The target is a cadherin domain of human protocadherin gamma-B6.

Target sequence: DKKEIHLEIFESASAGTRLSLDPATDPDININSIKDYKINSNPYFSLMVRVNSDGGKYPELSLEKLLDREEQRSHSLILTALDGGDPPRSATAHIEISVKDTNDNPPVF

Starting minibinder: PSRLLRIVRELFEEAGQNLVFVESKSGNIYIDIRRDKSGRFEVLYYDNGRPEYQIFNSLDEMLNSVTFRRWIAEIEQ

Predicted structure:
């Protein structure tokens, strides 16, 4: 019933950077029947719902506040998906976002 | 109304979302919708990198506008 989502984001990411989330894969929830997504409050990330041309709804996170790996190396969120059933069913996923140092590649000769 | 128009209404009105992104199958056409604190809708439409922008004063104004409906129709193609 519970799912863990592990994501990475570079510390250098600009505001507005989006992180795509996997749709809920709970066998009791069909992605095309999902009515809503919610996350817990977080000053760094906000929820955005992407809607495809076929009507599928996919959750994404939008970066709202610049990251500081020295202050906080990881961020934890809870994503909830709700379907439109009667009664409605829900599924949750724990999101762990690791903040990575800026990747610095040496020149290739 | 189109299926996408109904979904957008439901996300903002029933689900209370403030950020919705609508995308064509190819990803080359999209609409970025943001509801601000005053209840206005800032809407940015991109068609292969060519932006259009409009502010609507309410959800109903947005959904009933000829402009927004045209943008949705482009995505559905």
């Amino acid at each position: 019933d519970k799912k863990e989502i592990h994501l990475e984001i570079f510390e250098s990411a600009s505001a507005g950077t989006r992180l795509s989330l996997d749709p809920a894969t709970d066998p009791d929830i069909n992605i095309n029947s999902i009515k809503d997504y919610k996350i817990n409050s977080n000053p760094y990330f906000s929820l955005m719902v992407r809607v495809n041309s076929d009507g599928g709804k996919y959750p994404e996170l939008s970066l709202e506040k610049l990251l500081d790996r020295e202050e906080q190396r990881s961020h934890s969120l809870i994503l909830t998906a709700l379907d439109g059933g009667d009664p409605p069913r829900s599924a949750t996923a724990h999101i762990e976002i690791s903040v990575k140092d800026t990747n610095d590649n040496p020149p290739v000769f | 109304p189109s299926r996408l128009l109904r979904i957008v209404r439901e996300l903002f009105e029933e689900a209370g979302q403030n950020l919705v992104f609508v995308e064509s199958k190819s990803g080359n056409i999209y609409i970025d919708i943001r509801r601000d604190k005053s209840g206005r809708f800032e809407v940015l439409y991109y068609d292969n990198g060519r932006p259009e922008y409009q502010i609507f004063n309410s959800l109903d104004e947005m959904l009933n506008s000829v402009t927004f409906r045209r943008w949705i129709a482009e995505i559905e193609q």

All structures and binding effects here are computed rather than measured, and may be mistaken.

Q: The binder's first strand rests Leu19 on the target's Met48, while its Val22 grazes target Val51. With L19V/V22T, would predicted binding get stronger?

A: No, it is predicted to weaken greatly, so the starting design remains the baseline, the best so far. No reliable pose emerges, leaving no contacts to explain the loss or separate the two swaps.

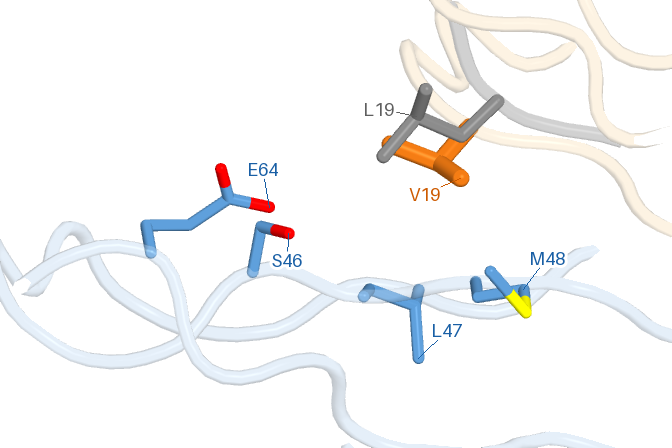
L19V is shown near target Met48, with the old side chain gray, the new one orange and target residues blue. Each close-up shows one of several predicted models, with close polar atoms joined by dashes; the description keeps to bonds found in a majority of the models.

Q: Binder Leu4, in the first helix, lies against target Ser53, and binder Glu23, in the first strand, forms a salt bridge with target Arg50. How does L4T/E23A fare?

A: It fares worse in the prediction. The salt bridge disappears, and target Ser53 loses its contacts with binder positions 4, 23 and 75. The smaller side chains probably loosen this end of the interface.

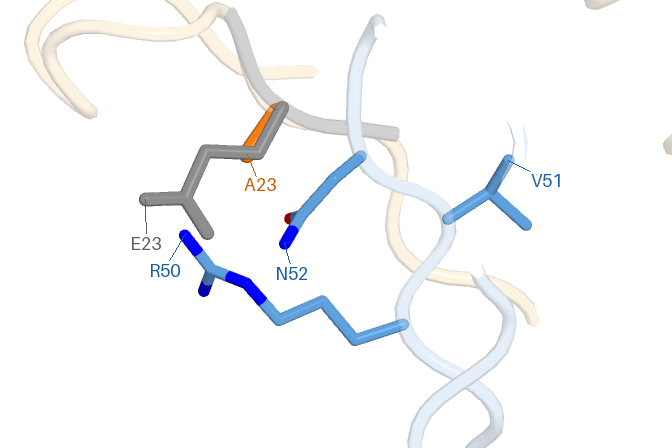
E23A is shown with target Arg50, Val51 and Asn52.

Q: Binder loop residue Gln17 hydrogen-bonds to target Asp36 and Tyr37 and touches Val49, while binder Leu19 covers target Met48. Could Q17N/L19Y boost predicted binding?

A: Yes, a boost is predicted, and this becomes the baseline. Asn17 keeps only the bond to target Asp36. Tyr19 retains the leucine's contacts, reaches target Ser62 and hydrogen-bonds to target Arg18, while binder Glu14 gains a salt bridge to target Lys35. A ring with a polar tip plausibly suits this mixed surface, though neither swap is tested alone.

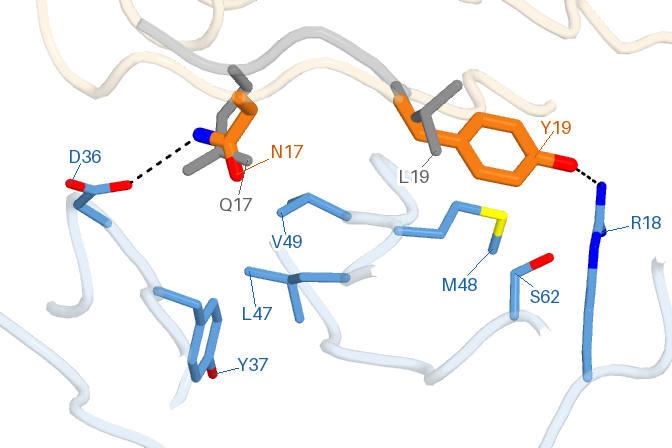
Q17N/L19Y is shown with target Arg18, Asp36, Met48 and Ser62.

Q: Imagine the baseline changed only by A15I, where the binder's first helix meets target Asp36. How would its modelled affinity compare?

A: Modelled affinity is lower. Ile15 still touches Asp36, but binder Asn17 loses its bond to that residue, and target Lys35 trades binder Glu14 for Glu10. The branched side chain may crowd the neighboring loop.

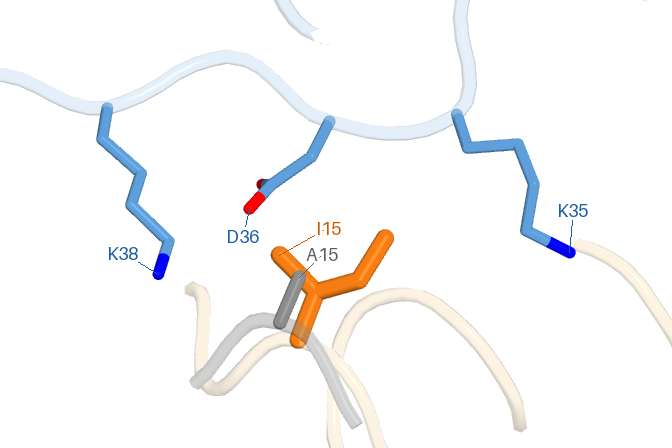
A15I is shown beside target Lys35, Asp36 and Lys38.

Q: Arg3, early in the binder's first helix, only brushes target Asp54 in this baseline. Would R3H strengthen predicted binding?

A: No, predicted binding stays about the same, and the baseline stands. His3 skims target Asp54 and Gly55, so one marginal contact seems to replace another.

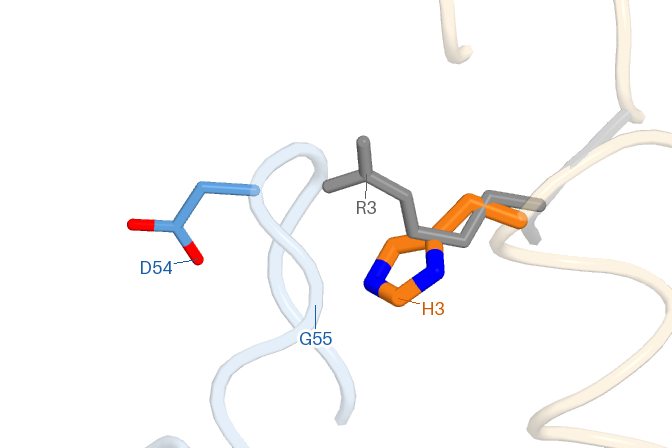
R3H is shown beside target Asp54 and Gly55.

Q: Binder Ala15 offers target Asp36 just a methyl group. How does A15Y fare against the baseline?

A: It is predicted to fare better and is carried forward. Tyr15 lies against target Lys35 and Asp36 and makes a backbone hydrogen bond to target Lys38, although binder Glu14 loses its salt bridge. The ring probably covers more surface without branching close to the backbone as isoleucine does.

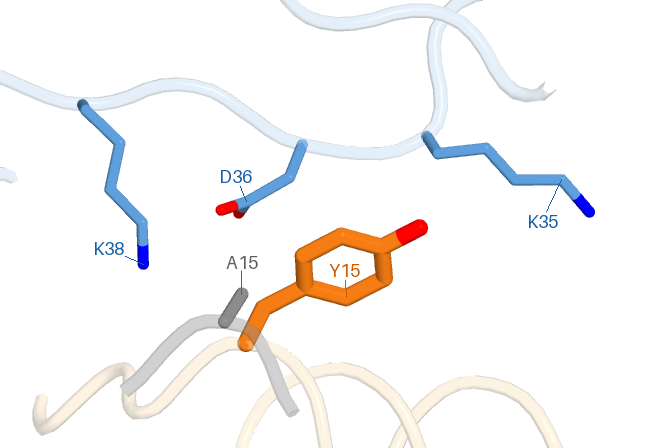
A15Y is shown with target Lys35, Asp36 and Lys38.

Q: In the binder's first helix, Glu10 grazes target Lys35, and Tyr15 covers target Lys35 and Asp36. Could E10Y/Y15V boost predicted binding?

A: No, a reduction is predicted. Tyr10 touches and hydrogen-bonds to target Asp36, and Val15 meets target Asp36 and Lys38, but binder Leu11, Asn17 and Arg34 each lose a contact. Valine may share isoleucine's branching problem, though this step cannot separate the swaps.

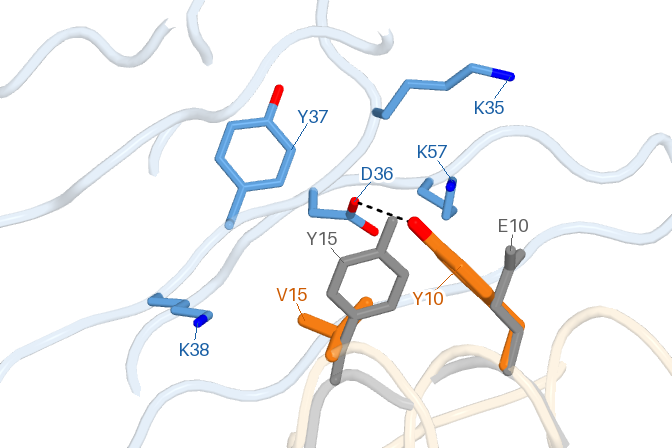
E10Y/Y15V is shown with target Lys35, Asp36 and Lys38.

Q: Binder Arg3 now hydrogen-bonds to the backbone of target Asp54, while binder Val22 hardly reaches target Val51. How would expected affinity compare with R3K/V22W?

A: Expected affinity is far lower, and no dependable pose is found. Both variants altering Val22 end this way, hinting that it supports the binder's fold or strand position, but each includes another swap.

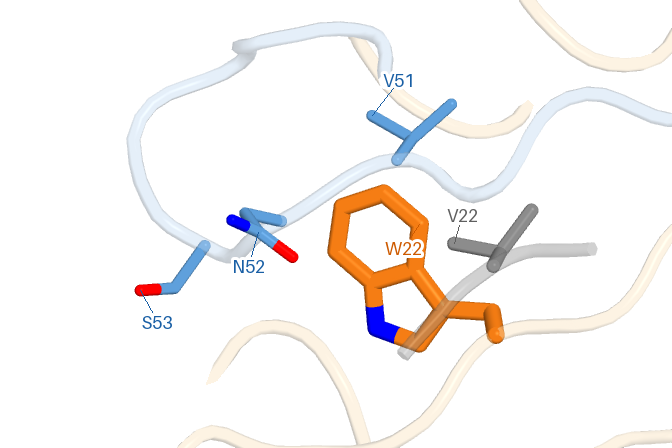
V22W is shown near target Val51, Asn52 and Ser53.

Q: Binder Glu10 sits at the fringe of target Lys35, and binder loop residue Lys25 makes a backbone hydrogen bond to target Ser53. Would E10Q/K25T strengthen predicted binding?

A: No, predicted binding weakens sharply. Gln10 brushes target Lys57, Thr25 still bonds to target Ser53, and binder Arg34 loses its bond to target Ser62. These small changes hardly explain the drop, though removing a negative charge near the target's lysines may matter.

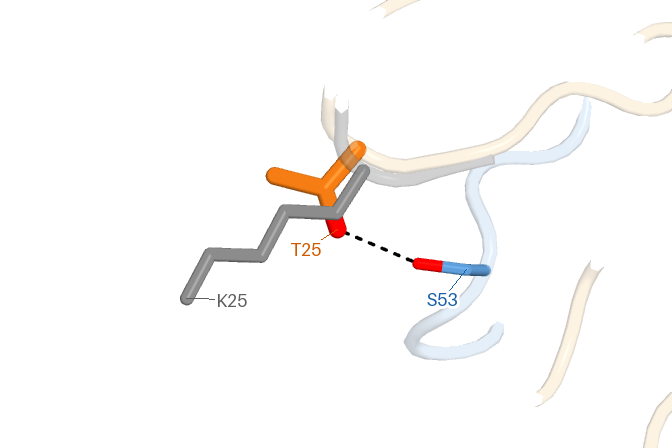
K25T is shown near target Ser53, with the old binder laid onto the new pose.

Q: Binder Glu23 pairs its charge with target Arg50 and its backbone with target Val51 and Ser53. How does E23Q fare?

A: It fares about equally in the prediction, so Glu23 stays. Gln23 keeps the backbone bonds, rests against target Arg50 and Asn52, and hydrogen-bonds to the latter. These contacts apparently make up for the salt bridge.

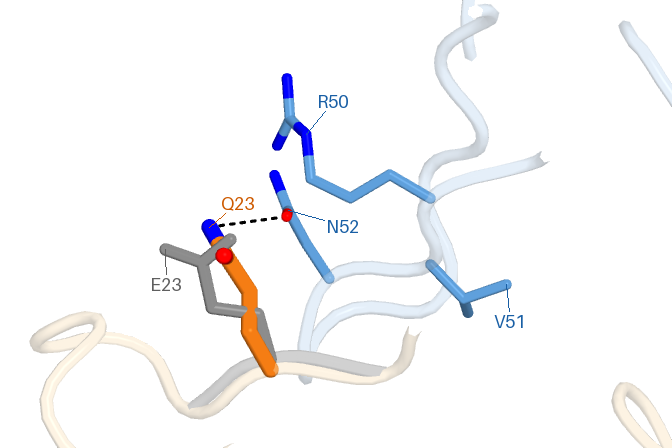
E23Q is shown with target Arg50, Val51 and Asn52.

Q: The binder's helical Leu11 touches target Asp36, Val49 and Lys57, and its strand residue Phe21 lies across target Arg18, Met48 and Arg50. Could L11W/F21E boost predicted binding?

A: No, a large reduction is predicted. Trp11 keeps the same partners, while Glu21 forms a salt bridge with target Arg18 but leaves Met48. Binder Asp32 loses its own bridge to that arginine, and binder Tyr19 loses its backbone bond to target Val49. Disturbed strand pairing may outweigh the polar contacts gained.

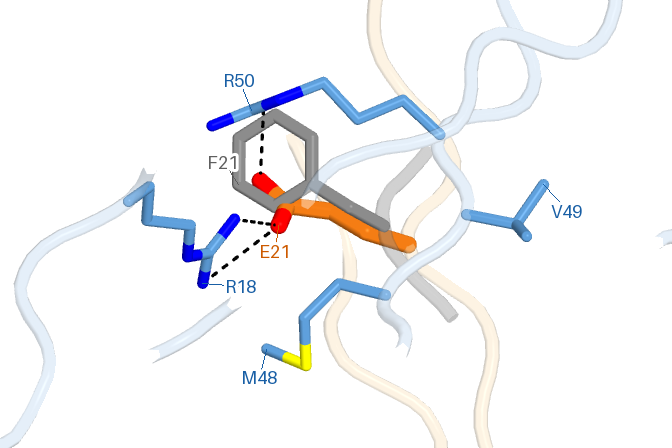
F21E is shown with target Arg18, Met48 and Arg50.

Q: Imagine R3S/E23V, replacing the binder side chains that meet target Asp54 and Arg50. How would computed affinity compare?

A: Computed affinity is lower. Ser3 has no lasting contact, while Val23 keeps the backbone bonds and touches target Arg50 and Asn52. Unlike glutamine, valine offers no hydrogen bond in place of the salt bridge, but losing Arg3 could equally be responsible.

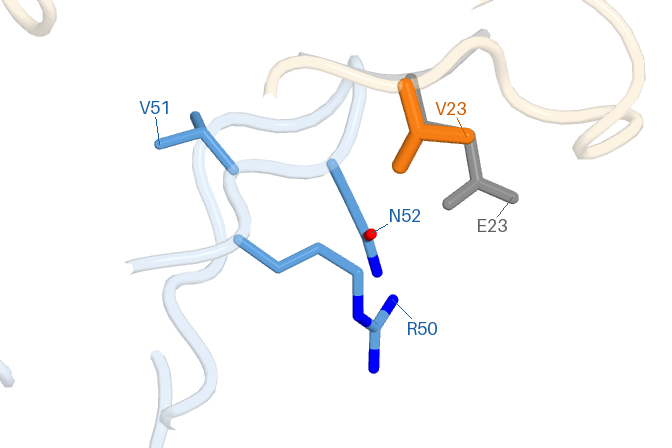
E23V is shown with target Arg50, Val51 and Asn52.

Q: Binder Tyr19 and Phe21 both contact target Arg18 and Met48. If the binder carried Y19Q/F21R, would predicted binding get stronger?

A: No, it is predicted to stay about level, and the baseline is kept. Gln19 hydrogen-bonds to target Ser46, and both new residues preserve the backbone pairing and contact with target Met48. Their long side chains may stand in for the rings, even though Arg21 nears the target's positive Arg18 and binder Arg34 loses its bonds to target Ser62 and Glu64.

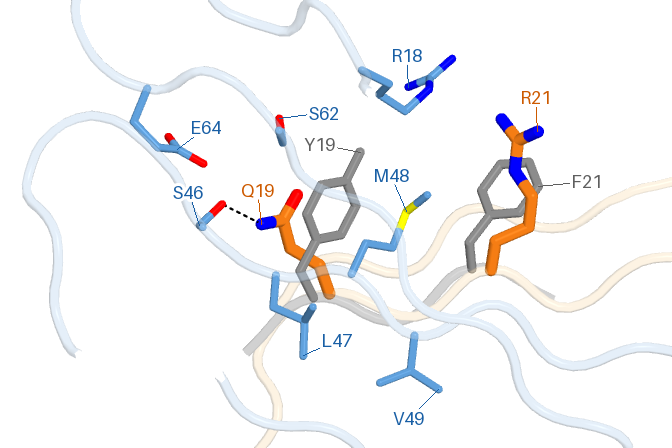
Y19Q/F21R is shown with target Arg18, Ser46 and Met48.

Q: Ile7, in the binder's first helix, sits against target Val51 and Gly55, and binder Asn17 bonds to target Asp36. How does I7L/N17D fare?

A: It fares far worse in the prediction. Leu7 loses target Val51, and Asp17 gains a salt bridge to target Lys38 but sits near the target's negative Asp36. Binder Leu11 and Lys25 also each lose a contact. Repulsion and looser packing may both contribute.

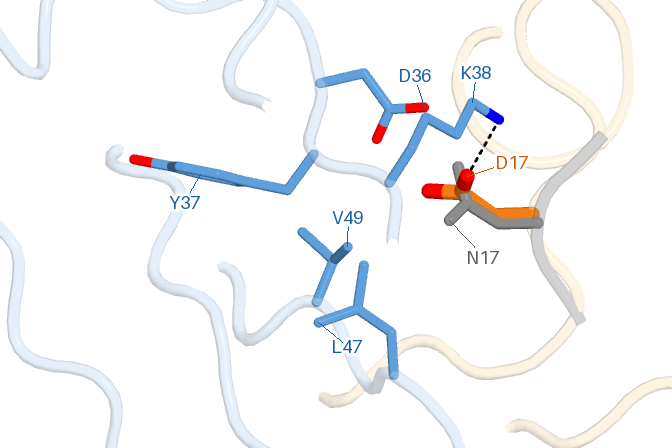
N17D is shown with target Asp36, Tyr37 and Lys38.

Q: Binder Glu10 only skims target Lys35, whereas binder Tyr15 contacts target Lys35, Asp36 and Lys38. Could E10I/Y15F boost predicted binding?

A: No, predicted binding falls steeply. Phe15 keeps the tyrosine's contacts and adds target Leu82, Ile10 finds no stable partner, and binder Leu11 and Arg34 each lose a contact. That casts suspicion on position 10, although the missing hydroxyl could also matter.

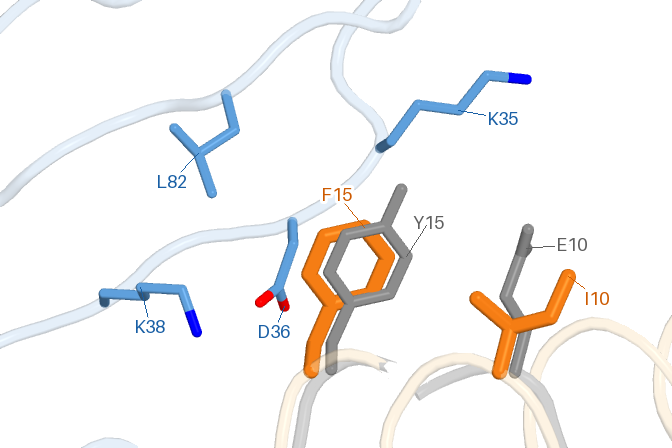
E10I/Y15F is shown with target Lys35, Asp36 and Leu82.

Q: Imagine Y19V/F21D, replacing the two binder rings over target Met48. How would modelled affinity compare?

A: Modelled affinity is much lower. Both residues still touch Met48, and Asp21 forms a salt bridge with target Arg18. However, Val19 loses the backbone bond to target Val49, and binder Leu11 slips off target Val49 and Lys57. As with Glu21, a new charge pair seems unable to offset weakened strand pairing.

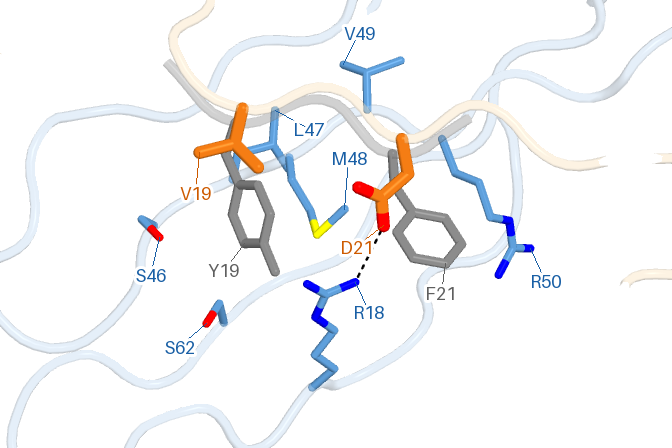
Y19V/F21D is shown with target Arg18, Met48 and Val49.

Q: Binder Glu10 makes only glancing contact with target Lys35. Would E10T alone strengthen predicted binding?

A: No, it is predicted to weaken greatly. Thr10 holds no consistent contact, binder Tyr15 loses its bond to target Lys38, and binder Arg34 loses its bond to target Ser62. This step isolates Glu10 as important. Its slight contact does not explain why, but longer-range attraction or helix stability might.

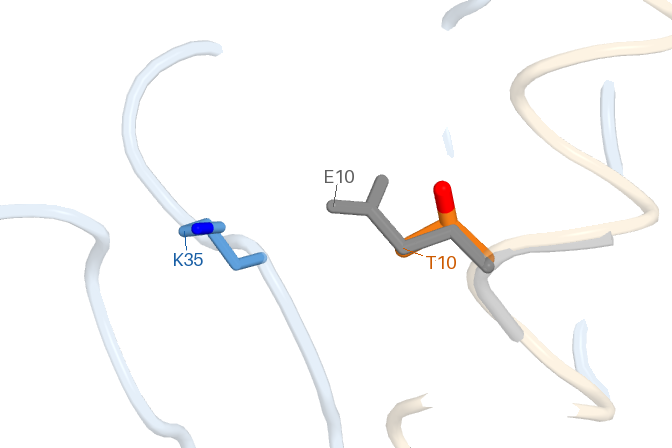
E10T is shown beside target Lys35.

The best design carries A15Y/Q17N/L19Y and is predicted to bind far better than the start: PSRLLRIVRELFEEYGNNYVFVESKSGNIYIDIRRDKSGRFEVLYYDNGRPEYQIFNSLDEMLNSVTFRRWIAEIEQ

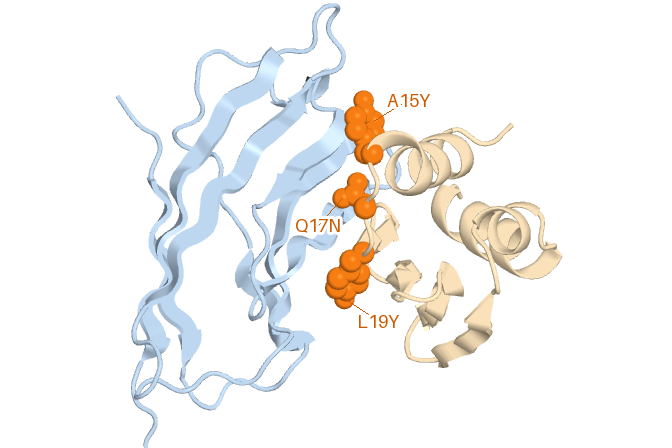
The final complex shows the target in pale blue and the binder in pale orange, with the A15Y/Q17N/L19Y side chains as orange spheres.

The predictions favor a binder strand whose positions 19, 21 and 23 pair with the backbone of target Val49, Val51 and Ser53. Binder positions 19 and 21 suit rings or long side chains over target Met48, and position 23 accepts glutamate or glutamine. Along the binder's helix and loop, the favored pattern is hydrophobic Leu4, Ile7 and Leu11, glutamate at 10, tyrosine at 15, and a neutral hydrogen-bonding residue at 17 facing target Asp36.

The predictions argue against replacing binder Glu10 or putting a beta-branched residue at 15. Less certainly, since the evidence comes from paired swaps, they also disfavor valine at 19, acids at 17 or 21, and changes to binder Val22.